# An antibody Fv against a molybdopterin synthase sulfur carrier subunit

The target is the sulfur carrier subunit of molybdopterin synthase from an unclassified Salinivibrio.

Target sequence: MIEIRFFGLLRERIGESVISLEVPTPLPVSELIKHLIEQNTAFLWLNDLDVISAVNHTIVESDFSINKNDEVAFFPPVTGG

Starting Fv: VH: QVQLVQSGAEVKKPGSSVKVSCKASGGNVFDYIISWVRQAPGQGLEWMGWIIAEFGLENYAQKFQGRVIITADESSNTAYMELNSLKSEDTAVYYCAKMLTGNEGGERSTYGYALDIWGQGTMVTVSS VL: DIVLTQTPLSLPVSLGDQASISCRSSQSLLLADGNTYLHWYLQKPGQSPKLLIYKVSNRFSGVPDRFSGSGSGTDFTLKISRVEAEDLGVYFCSQLNIFRPGTFGAGTKLELK

Computed backbone of the complex, before any changes:
């Protein structure tokens, strides 16, 4: 079981603030995103934006392996100036 | 134009703390990733940490973990770096700087993560 | 931590010379997103550092085209095709992103012969 949270613009665009997902682990963040898009095309926003990914409150690269019971968070891009 | 203006120089005793401010103008500090970098006299640059205030995310260099606290206040449009348990080797100029983000090139990643706008620096002297 | 080794530490030049500064990383700087977050800064005496080049080869806004960056993996180079007086100072390479702890090279002082 993986808990997945969406922040800011992503929360609005996807229409969910948190979901729980049963998937085989270990699983790279990039594969989690692919799996979500296969379930519902609303998750295409995760690829259409340069999202920031975090696992257990630590920012990670897309190849980071998610383990059982991890918390995953997706943030929209920081807008900057 | 975005500008970062830092608080004035400080003289501190060993064991005390310092809190340096970094006020943004021409933009909102909560829209940025703010890094703190220091430079001891005659030495090179040393990254201390960053904050993404909009999302409540921070990261610190291992050397400073447990001694440094980076925060931001939206109402005053100001980021802060607090360094505790000061030692003489903490004597340095402390810089805040904004990371380059957004759609700078437009093709791939929007994040450059280089430090594009720097504050003027704050000298902190730690002596007995 | 990733160590960045700059060579030379001091580079005496005459105005109009070509200058070349090397930055070597203790490990590859290529990240999973396909980017290499290696940057170059110039610090003039009494001033804050200023960004010259980001992500290996991208000139920051307002940086003259006589500055160019190149490299990949662990080996990176900053070149100045015709040194001007305003180019004198200390050049730092840096690897910095949000995924890994950032580091800087020790600096290369570009100075007149």
């Amino acid at each position: 079981m993986i808990e997945i949270r969406f922040f800011g613009l992503l929360r609005e665009r996807i229409g969910e603030s948190v979901i729980s997902l049963e998937v085989p682990t270990p699983l790279p963040v990039s594969e989690l995103i692919k799996h979500l898009i296969e379930q519902n095309t609303a998750f295409l926003w995760l690829n259409d934006l340069d999202v920031i990914s975090a696992v257990n409150h630590t920012i990670v690269e897309s190849d980071f392996s998610i383990n059982k019971n991890d918390e995953v968070a997706f943030f929209p891009p920081v807008t900057g100036g | 134009q975005v500008q970062l203006v830092q608080s004035g120089a400080e003289v501190k005793k060993p064991g005390s703390s310092v809190k340096v401010s970094c006020k943004a103008s021409g933009g909102n500090v909560f829209d940025y990733i703010i890094s703190w970098v220091r430079q001891a006299p005659g030495q090179g640059l040393e990254w201390m940490g960053w904050i993404i205030a909009e999302f409540g995310l921070e990261n610190y260099a291992q050397k400073f973990q447990g001694r440094v606290i980076i925060t931001a206040d939206e109402s005053s449009n100001t980021a802060y770096m607090e360094l505790n348990s000061l030692k003489s080797e903490d004597t340095a100029v402390y810089y805040c700087a904004k990371m380059l983000t957004g759609n700078e090139g437009g093709e791939r990643s929007t994040y450059g993560y280089a430090l594009d706008i720097w504050g003027q620096g704050t000298m902190v002297t730690v002596s007995s | 931590d990733i160590v960045l080794t700059q060579t030379p530490l001091s580079l005496p030049v005459s105005l109009g010379d070509q200058a070349s500064i090397s930055c070597r990383s203790s490990q590859s700087l290529l990240l999973a997103d396909g980017n290499t977050y290696l940057h170059w800064y110039l610090q003039k005496p009494g001033q804050s550092p200023k960004l010259l080049i980001y992500k290996v080869s991208n000139r920051f806004s307002g940086v003259p085209d006589r500055f160019s960056g190149s490299g990949s993996g662990t080996d990176f180079t900053l070149k100045i095709s015709r040194v001007e007086a305003e180019d004198l100072g200390v050049y730092f390479c840096s690897q910095l992103n949000i995924f890994r702890p950032g580091t800087f090279g020790a600096g290369t002082k570009l100075e007149l012969k």

The site is mostly loops. It combines a hydrophobic patch (I52, I59, F75), an acidic stretch around E61 and the C-terminal tail, P76 to G81. Binder residues are marked HC (heavy chain) or LC (light chain), and unmarked residues belong to the target. Numbering is sequential along each chain, with no antibody scheme applied. All structures and binding changes here are computed, and none has been measured. Each mutant is made from, and compared with, the best so far, called the working design.

## 1. HC L57R/T101I/Y111N and LC R100N

Predicted affinity falls sharply, and the mutant has no reliable pose. Beforehand, HC L57 lies against I59 and F75, HC T101 grazes the tail, HC Y111 hydrogen-bonds to the V78 backbone, and LC R100 forms a salt bridge with E61. With all changed together, no single edit can be blamed.

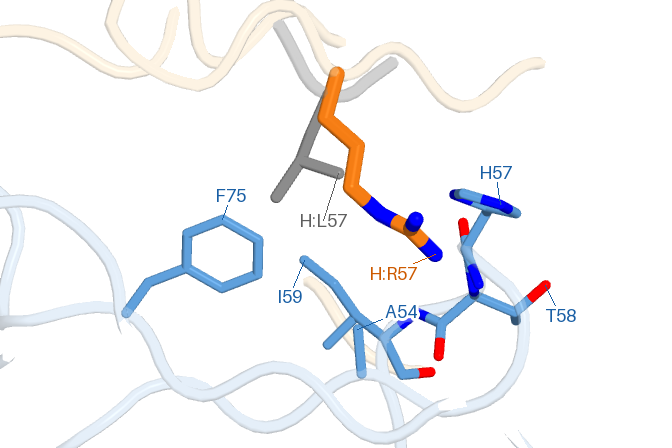
HC L57R overlaid on the earlier pose near I59 and F75, with the old side chain gray, the new one orange and target residues blue. Each close-up shows one of several predicted models, with close polar atoms joined by dashes; the discussion ignores those that don't recur across predictions.

## 2. HC W50V/S109H/T110N and LC I98W

This mutant is predicted to bind far worse, with its placement uncertain. HC W50 and LC I98 originally share I59, while HC S109 and T110 only brush D50. Shrinking one hydrophobic side chain and enlarging the other may spoil the fit, though neither edit is isolated.

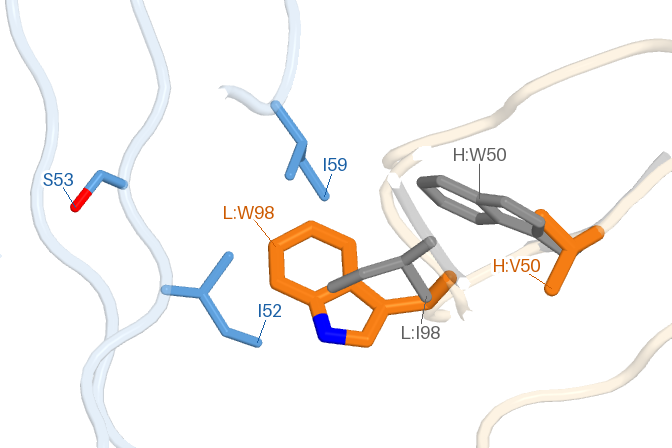
LC I98W and HC W50V overlaid on the earlier pose beside I52, S53 and I59.

## 3. LC F99L

Predicted affinity falls steeply, leaving no dependable pose. The phenylalanine in CDR-L3 rests along I59, V60 and E61. Leucine is also hydrophobic, so the loss suggests that this stretch needs the broad, flat face of a ring.

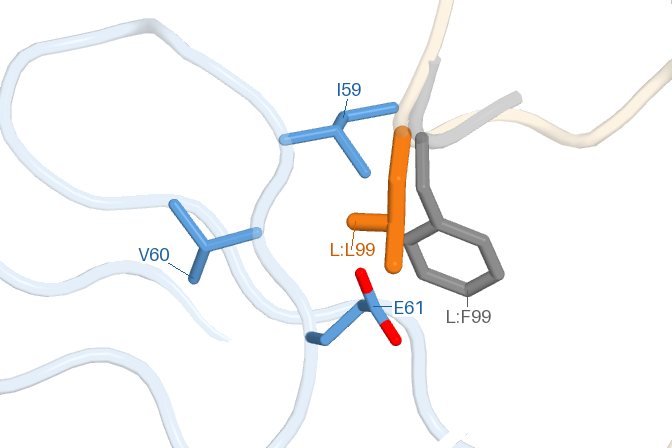
LC F99L overlaid on the earlier pose beside I59, V60 and E61.

## 4. HC D31Y/W50V and LC L31N/A32H

The mutant is predicted to bind much worse and cannot be placed with confidence. The original residues span the site: HC D31 bonds backbone to backbone with G80, HC W50 touches I59, and LC L31 and A32 sit against E61. Histidine may crowd the alanine's close backbone approach, but the causes cannot be separated.

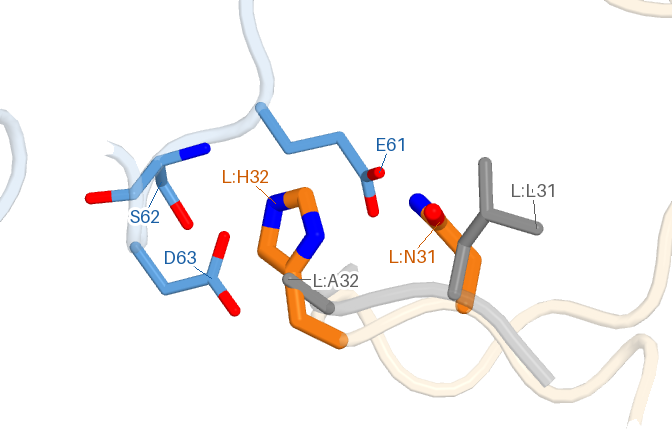
LC A32H and L31N overlaid on the earlier pose near E61, S62 and D63.

## 5. LC F99Y

Predicted affinity rises, and this becomes the working design. Tyrosine keeps the ring against I59, V60 and E61. Its hydroxyl may suit the polar edge of the patch, but no new contact explains the gain.

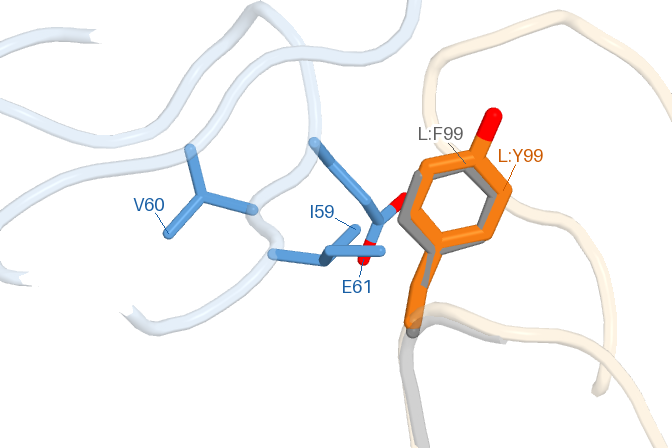
LC F99Y beside I59, V60 and E61.

## 6. HC Y111S

The mutant is predicted to bind better, so the edit is carried forward. By this stage the CDR-H3 tyrosine rests only on P77. Serine hardly reaches V78, but HC T101 now settles against that valine, suggesting that removing the ring lets the loop sit closer to the tail.

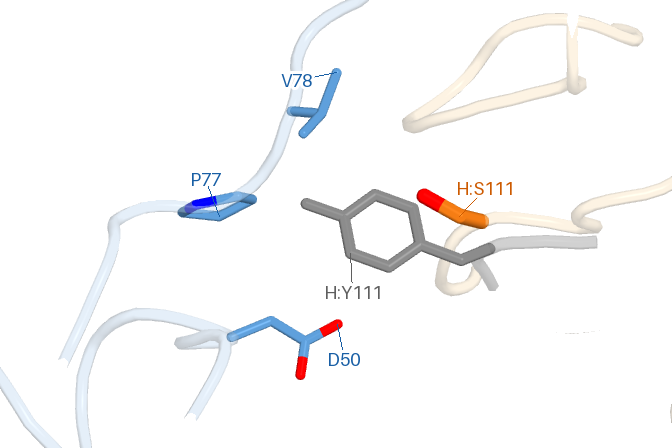
HC Y111S near D50, P77 and V78.

## 7. HC T101R/S111I and LC L31I/I98L

Predicted affinity falls a long way. HC R101 trades packing on V78 for contact with T79 and G80, including a hydrogen bond to the T79 backbone, and HC I111 finds no stable partner. LC I31 still meets E61, but LC L98 loses I52 and HC D31 leaves G81. Lost packing plausibly outweighs the new bond.

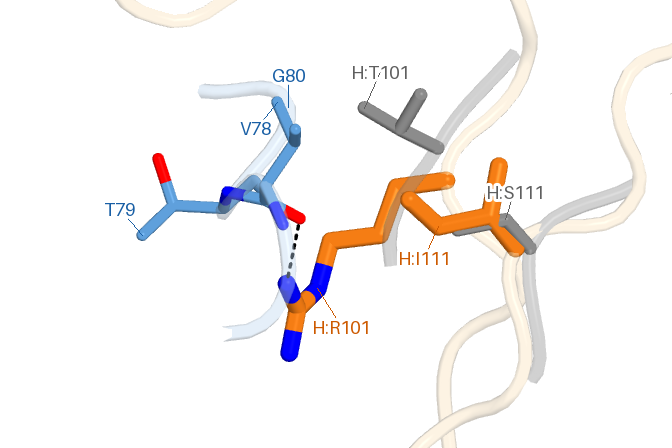
HC T101R and S111I near V78, T79 and G80.

## 8. HC L57F

Predicted affinity is essentially unchanged, and the edit is not kept. In CDR-H2, the ring retains I59 and F75 and also reaches A54 and H57. HC E104 gains contact with G80, but HC W50 leaves I59, so gains and losses may cancel.

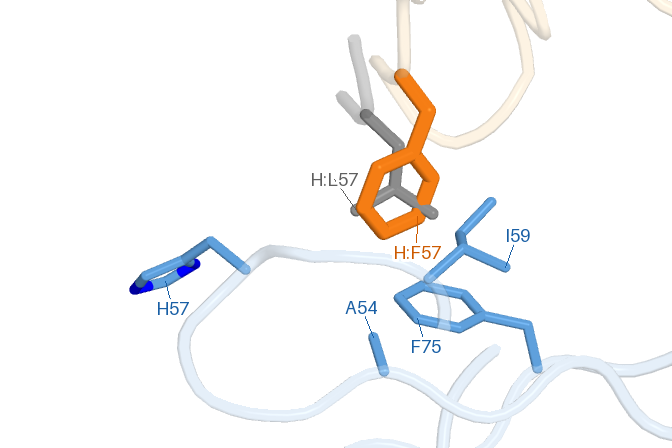
HC L57F among A54, H57, I59 and F75.

## 9. HC L57I

This mutant is predicted to bind worse. Isoleucine still touches I59 and F75, while nearby HC F55 shifts from P76 to I52. Branching next to the backbone may fit less well here, although the contacts give no clear answer.

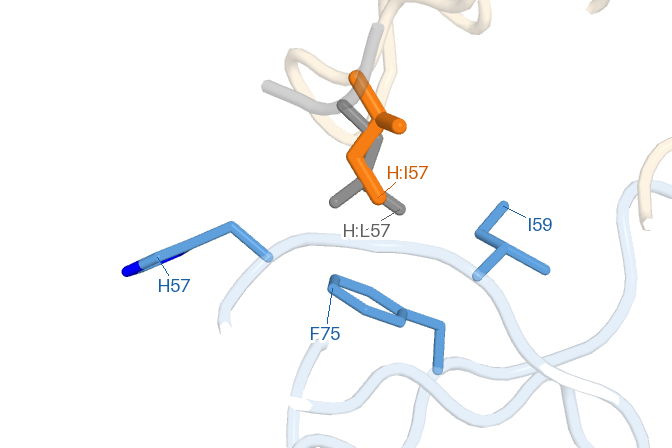
HC L57I near H57, I59 and F75.

## 10. HC L57K

Predicted affinity falls sharply. Lysine keeps contact with I59 and F75 but brings a charge to a hydrophobic surface, probably at a cost in desolvation. HC W50 loses its packing on I59 and HC D31 its packing on G80, while HC T101 gains a hydrogen bond to the G80 backbone.

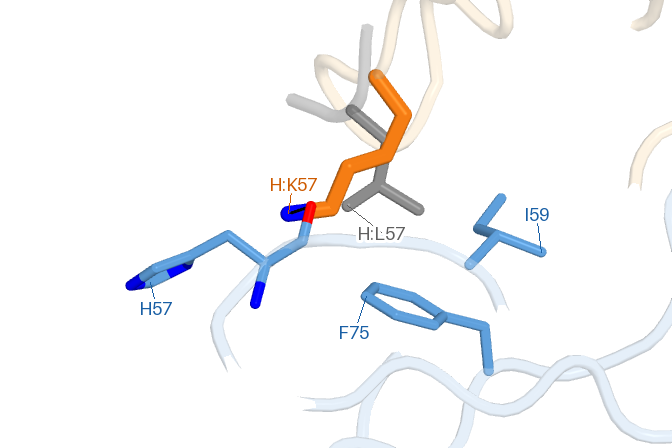
HC L57K near H57, I59 and F75.

## 11. LC L31Q

The mutant is predicted to bind far worse. Glutamine in CDR-L1 lies against E61, as leucine does, and adds a hydrogen bond to it, but the salt bridge from LC R100 disappears. The amide may compete for the carboxylate while giving it poorer nonpolar cover.

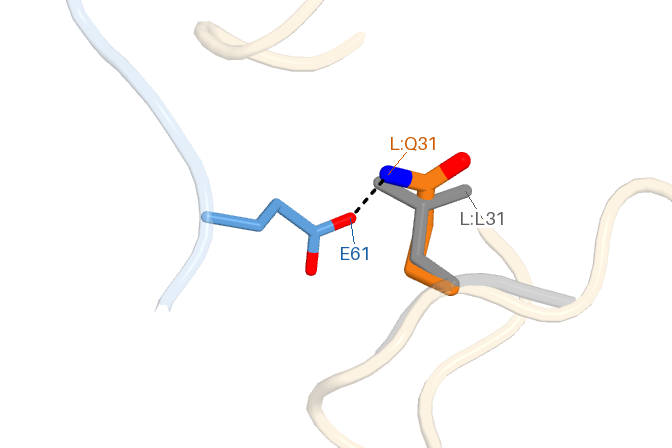
LC L31Q beside E61.

## 12. HC D31P/F55I/L57M/T110S

Predicted affinity holds level, so the working design stays. HC P31 preserves the backbone bond to G80, HC I55 exchanges P76 for I52, HC M57 adds H57 and T58, and HC S110 remains peripheral. Elsewhere, HC E54 gains hydrogen bonds to T79 while HC T101 leaves V78, an apparently even trade.

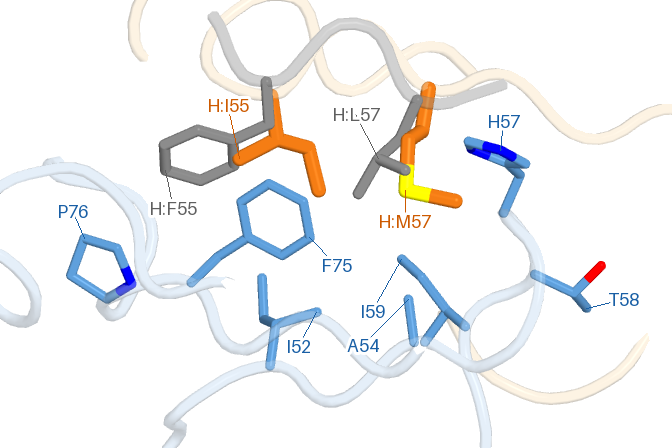
HC L57M and F55I near I52, H57, T58, I59, F75 and P76.

## 13. HC W50Y

This mutant is predicted to bind about as well and is set aside. Tyrosine meets I59 just as tryptophan does, so the smaller aromatic ring seems sufficient.

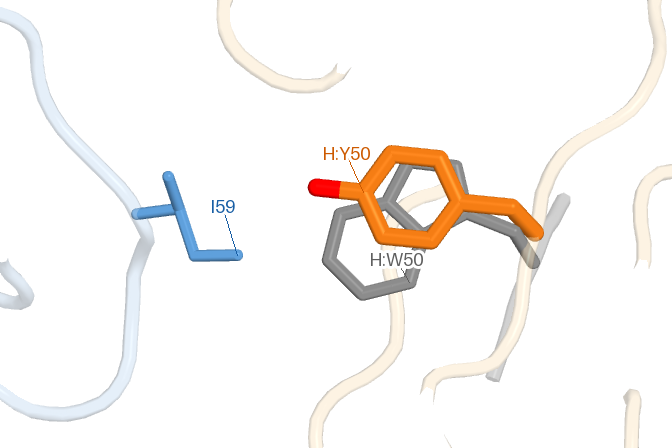
HC W50Y beside I59.

## 14. HC Y32N/F55Y/L57F/E107S

Predicted affinity rises, and all four edits enter the working design. HC N32 stays on G80 and adds a hydrogen bond to the G81 backbone. HC Y55 keeps F75 and P76, reaches I52 and hydrogen-bonds to the P76 backbone. HC F57 extends to A54 and H57, while HC position 107 has no lasting contact before or after.

Elsewhere, HC N28 and T101 gain bonds to the backbones of G81 and G80 respectively, while packing is lost between HC D31 and G80 and between HC W50 and I59. Since HC L57F alone is neutral, the gain may come from securing the tail's backbone, but no edit earns sole credit.

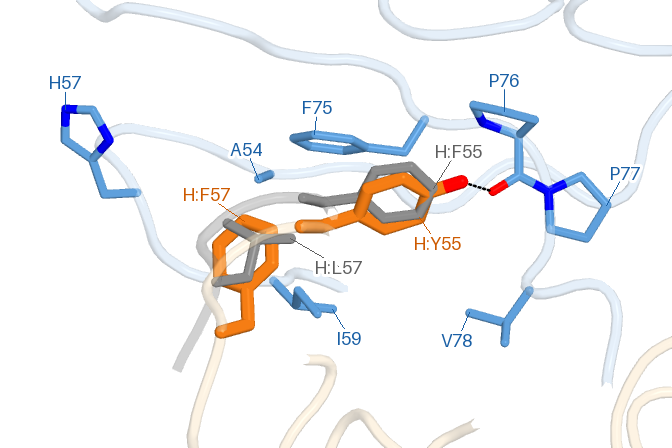
HC F55Y and L57F near A54, H57, I59, F75 and P76.

## 15. HC N28G

Predicted affinity barely moves, and the edit is dropped. This CDR-H1 position bonds to G81 through its backbone, which glycine can do as well as asparagine.

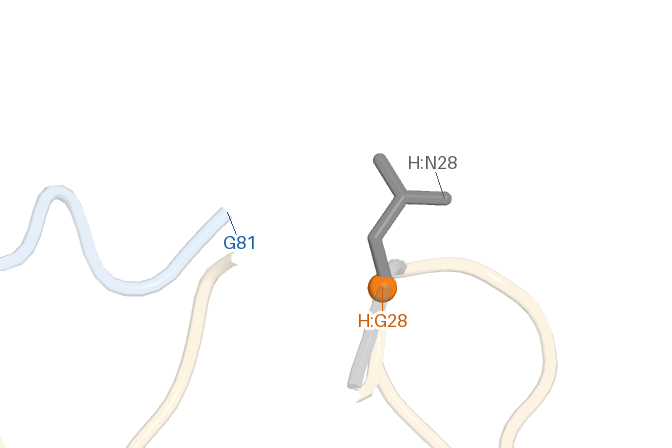
HC N28G beside G81.

## 16. HC G27A

The mutant is predicted to bind much the same and is not adopted. Glycine and alanine both only skim G81, so the added methyl has little to engage.

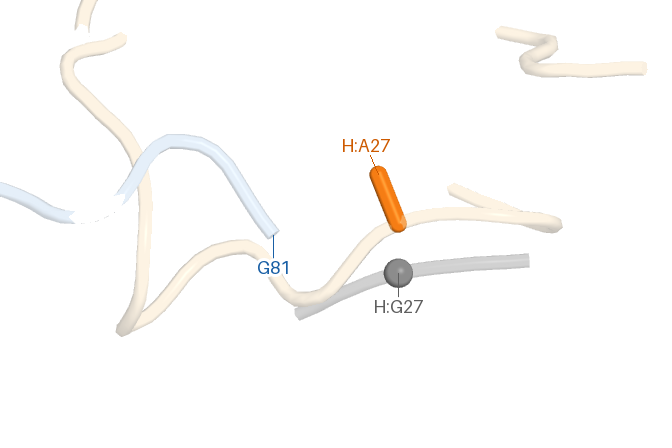
HC G27A near G81.

## 17. LC R100Y

Predicted affinity stays about the same, and arginine is retained. Tyrosine replaces the salt bridge to E61 with a hydrogen bond and packing, while LC D33 now lies close to E61, like charge against like. The salt bridge appears replaceable, so its loss alone may not explain the result for LC L31Q.

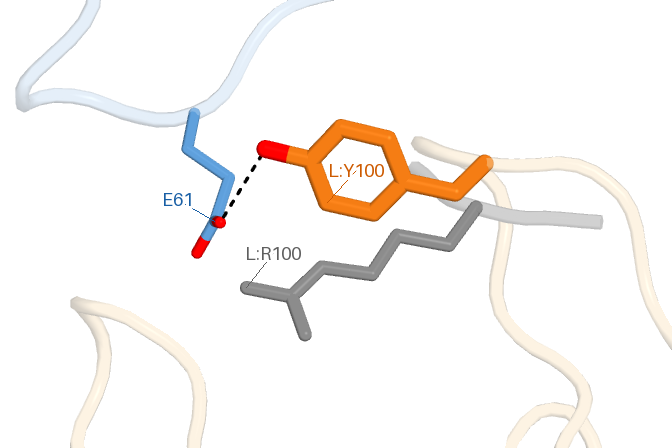
LC R100Y beside E61.

## 18. HC S109T

There is no appreciable change in predicted affinity, and the working design stands. Both serine and threonine make only glancing contact with D50, at the rim of the site.

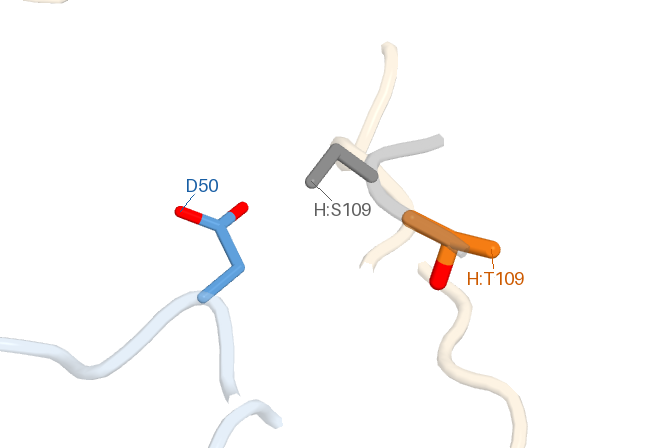
HC S109T near D50.

## What the target asks of a binder

The best design is mutant 14, carrying HC Y32N/F55Y/L57F/E107S/Y111S and LC F99Y. It is predicted to bind far better than the starting Fv, with a confidently modelled interface.

Final Fv: VH: QVQLVQSGAEVKKPGSSVKVSCKASGGNVFDNIISWVRQAPGQGLEWMGWIIAEYGFENYAQKFQGRVIITADESSNTAYMELNSLKSEDTAVYYCAKMLTGNEGGSRSTSGYALDIWGQGTMVTVSS VL: DIVLTQTPLSLPVSLGDQASISCRSSQSLLLADGNTYLHWYLQKPGQSPKLLIYKVSNRFSGVPDRFSGSGSGTDFTLKISRVEAEDLGVYFCSQLNIYRPGTFGAGTKLELK

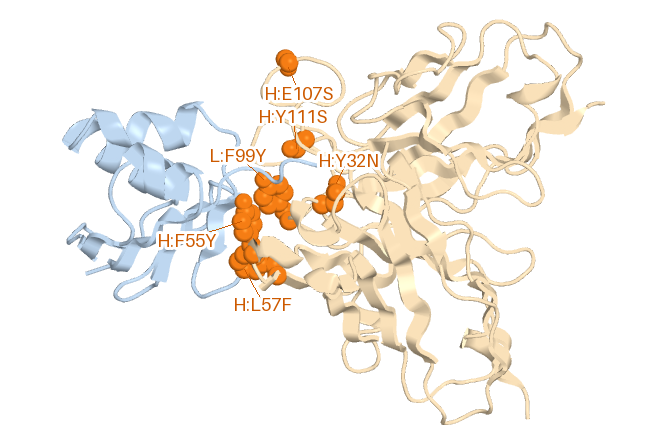
The final complex, with the target pale blue, the binder pale orange and side chains that differ from the start as orange spheres.

On the hydrophobic patch, the predictions favor an aromatic ring at LC 99, preferably tyrosine, with LC I98 alongside. HC 57 suits leucine or phenylalanine, and HC Y55 combines packing with a bond to the P76 backbone. Around E61, they favor keeping LC L31 and A32, with arginine or tyrosine at LC 100.

The tail is held largely through its backbone, by the main chain at HC 28 and 31 and by HC N32 and T101, while HC I33 and T101 cover V78. The small serine is preferred to tyrosine at HC 111.

The predictions argue against lysine or isoleucine at HC 57, leucine at LC 99 and glutamine at LC 31. An added hydrogen bond is a poor guide by itself when it disturbs the contacts already in place.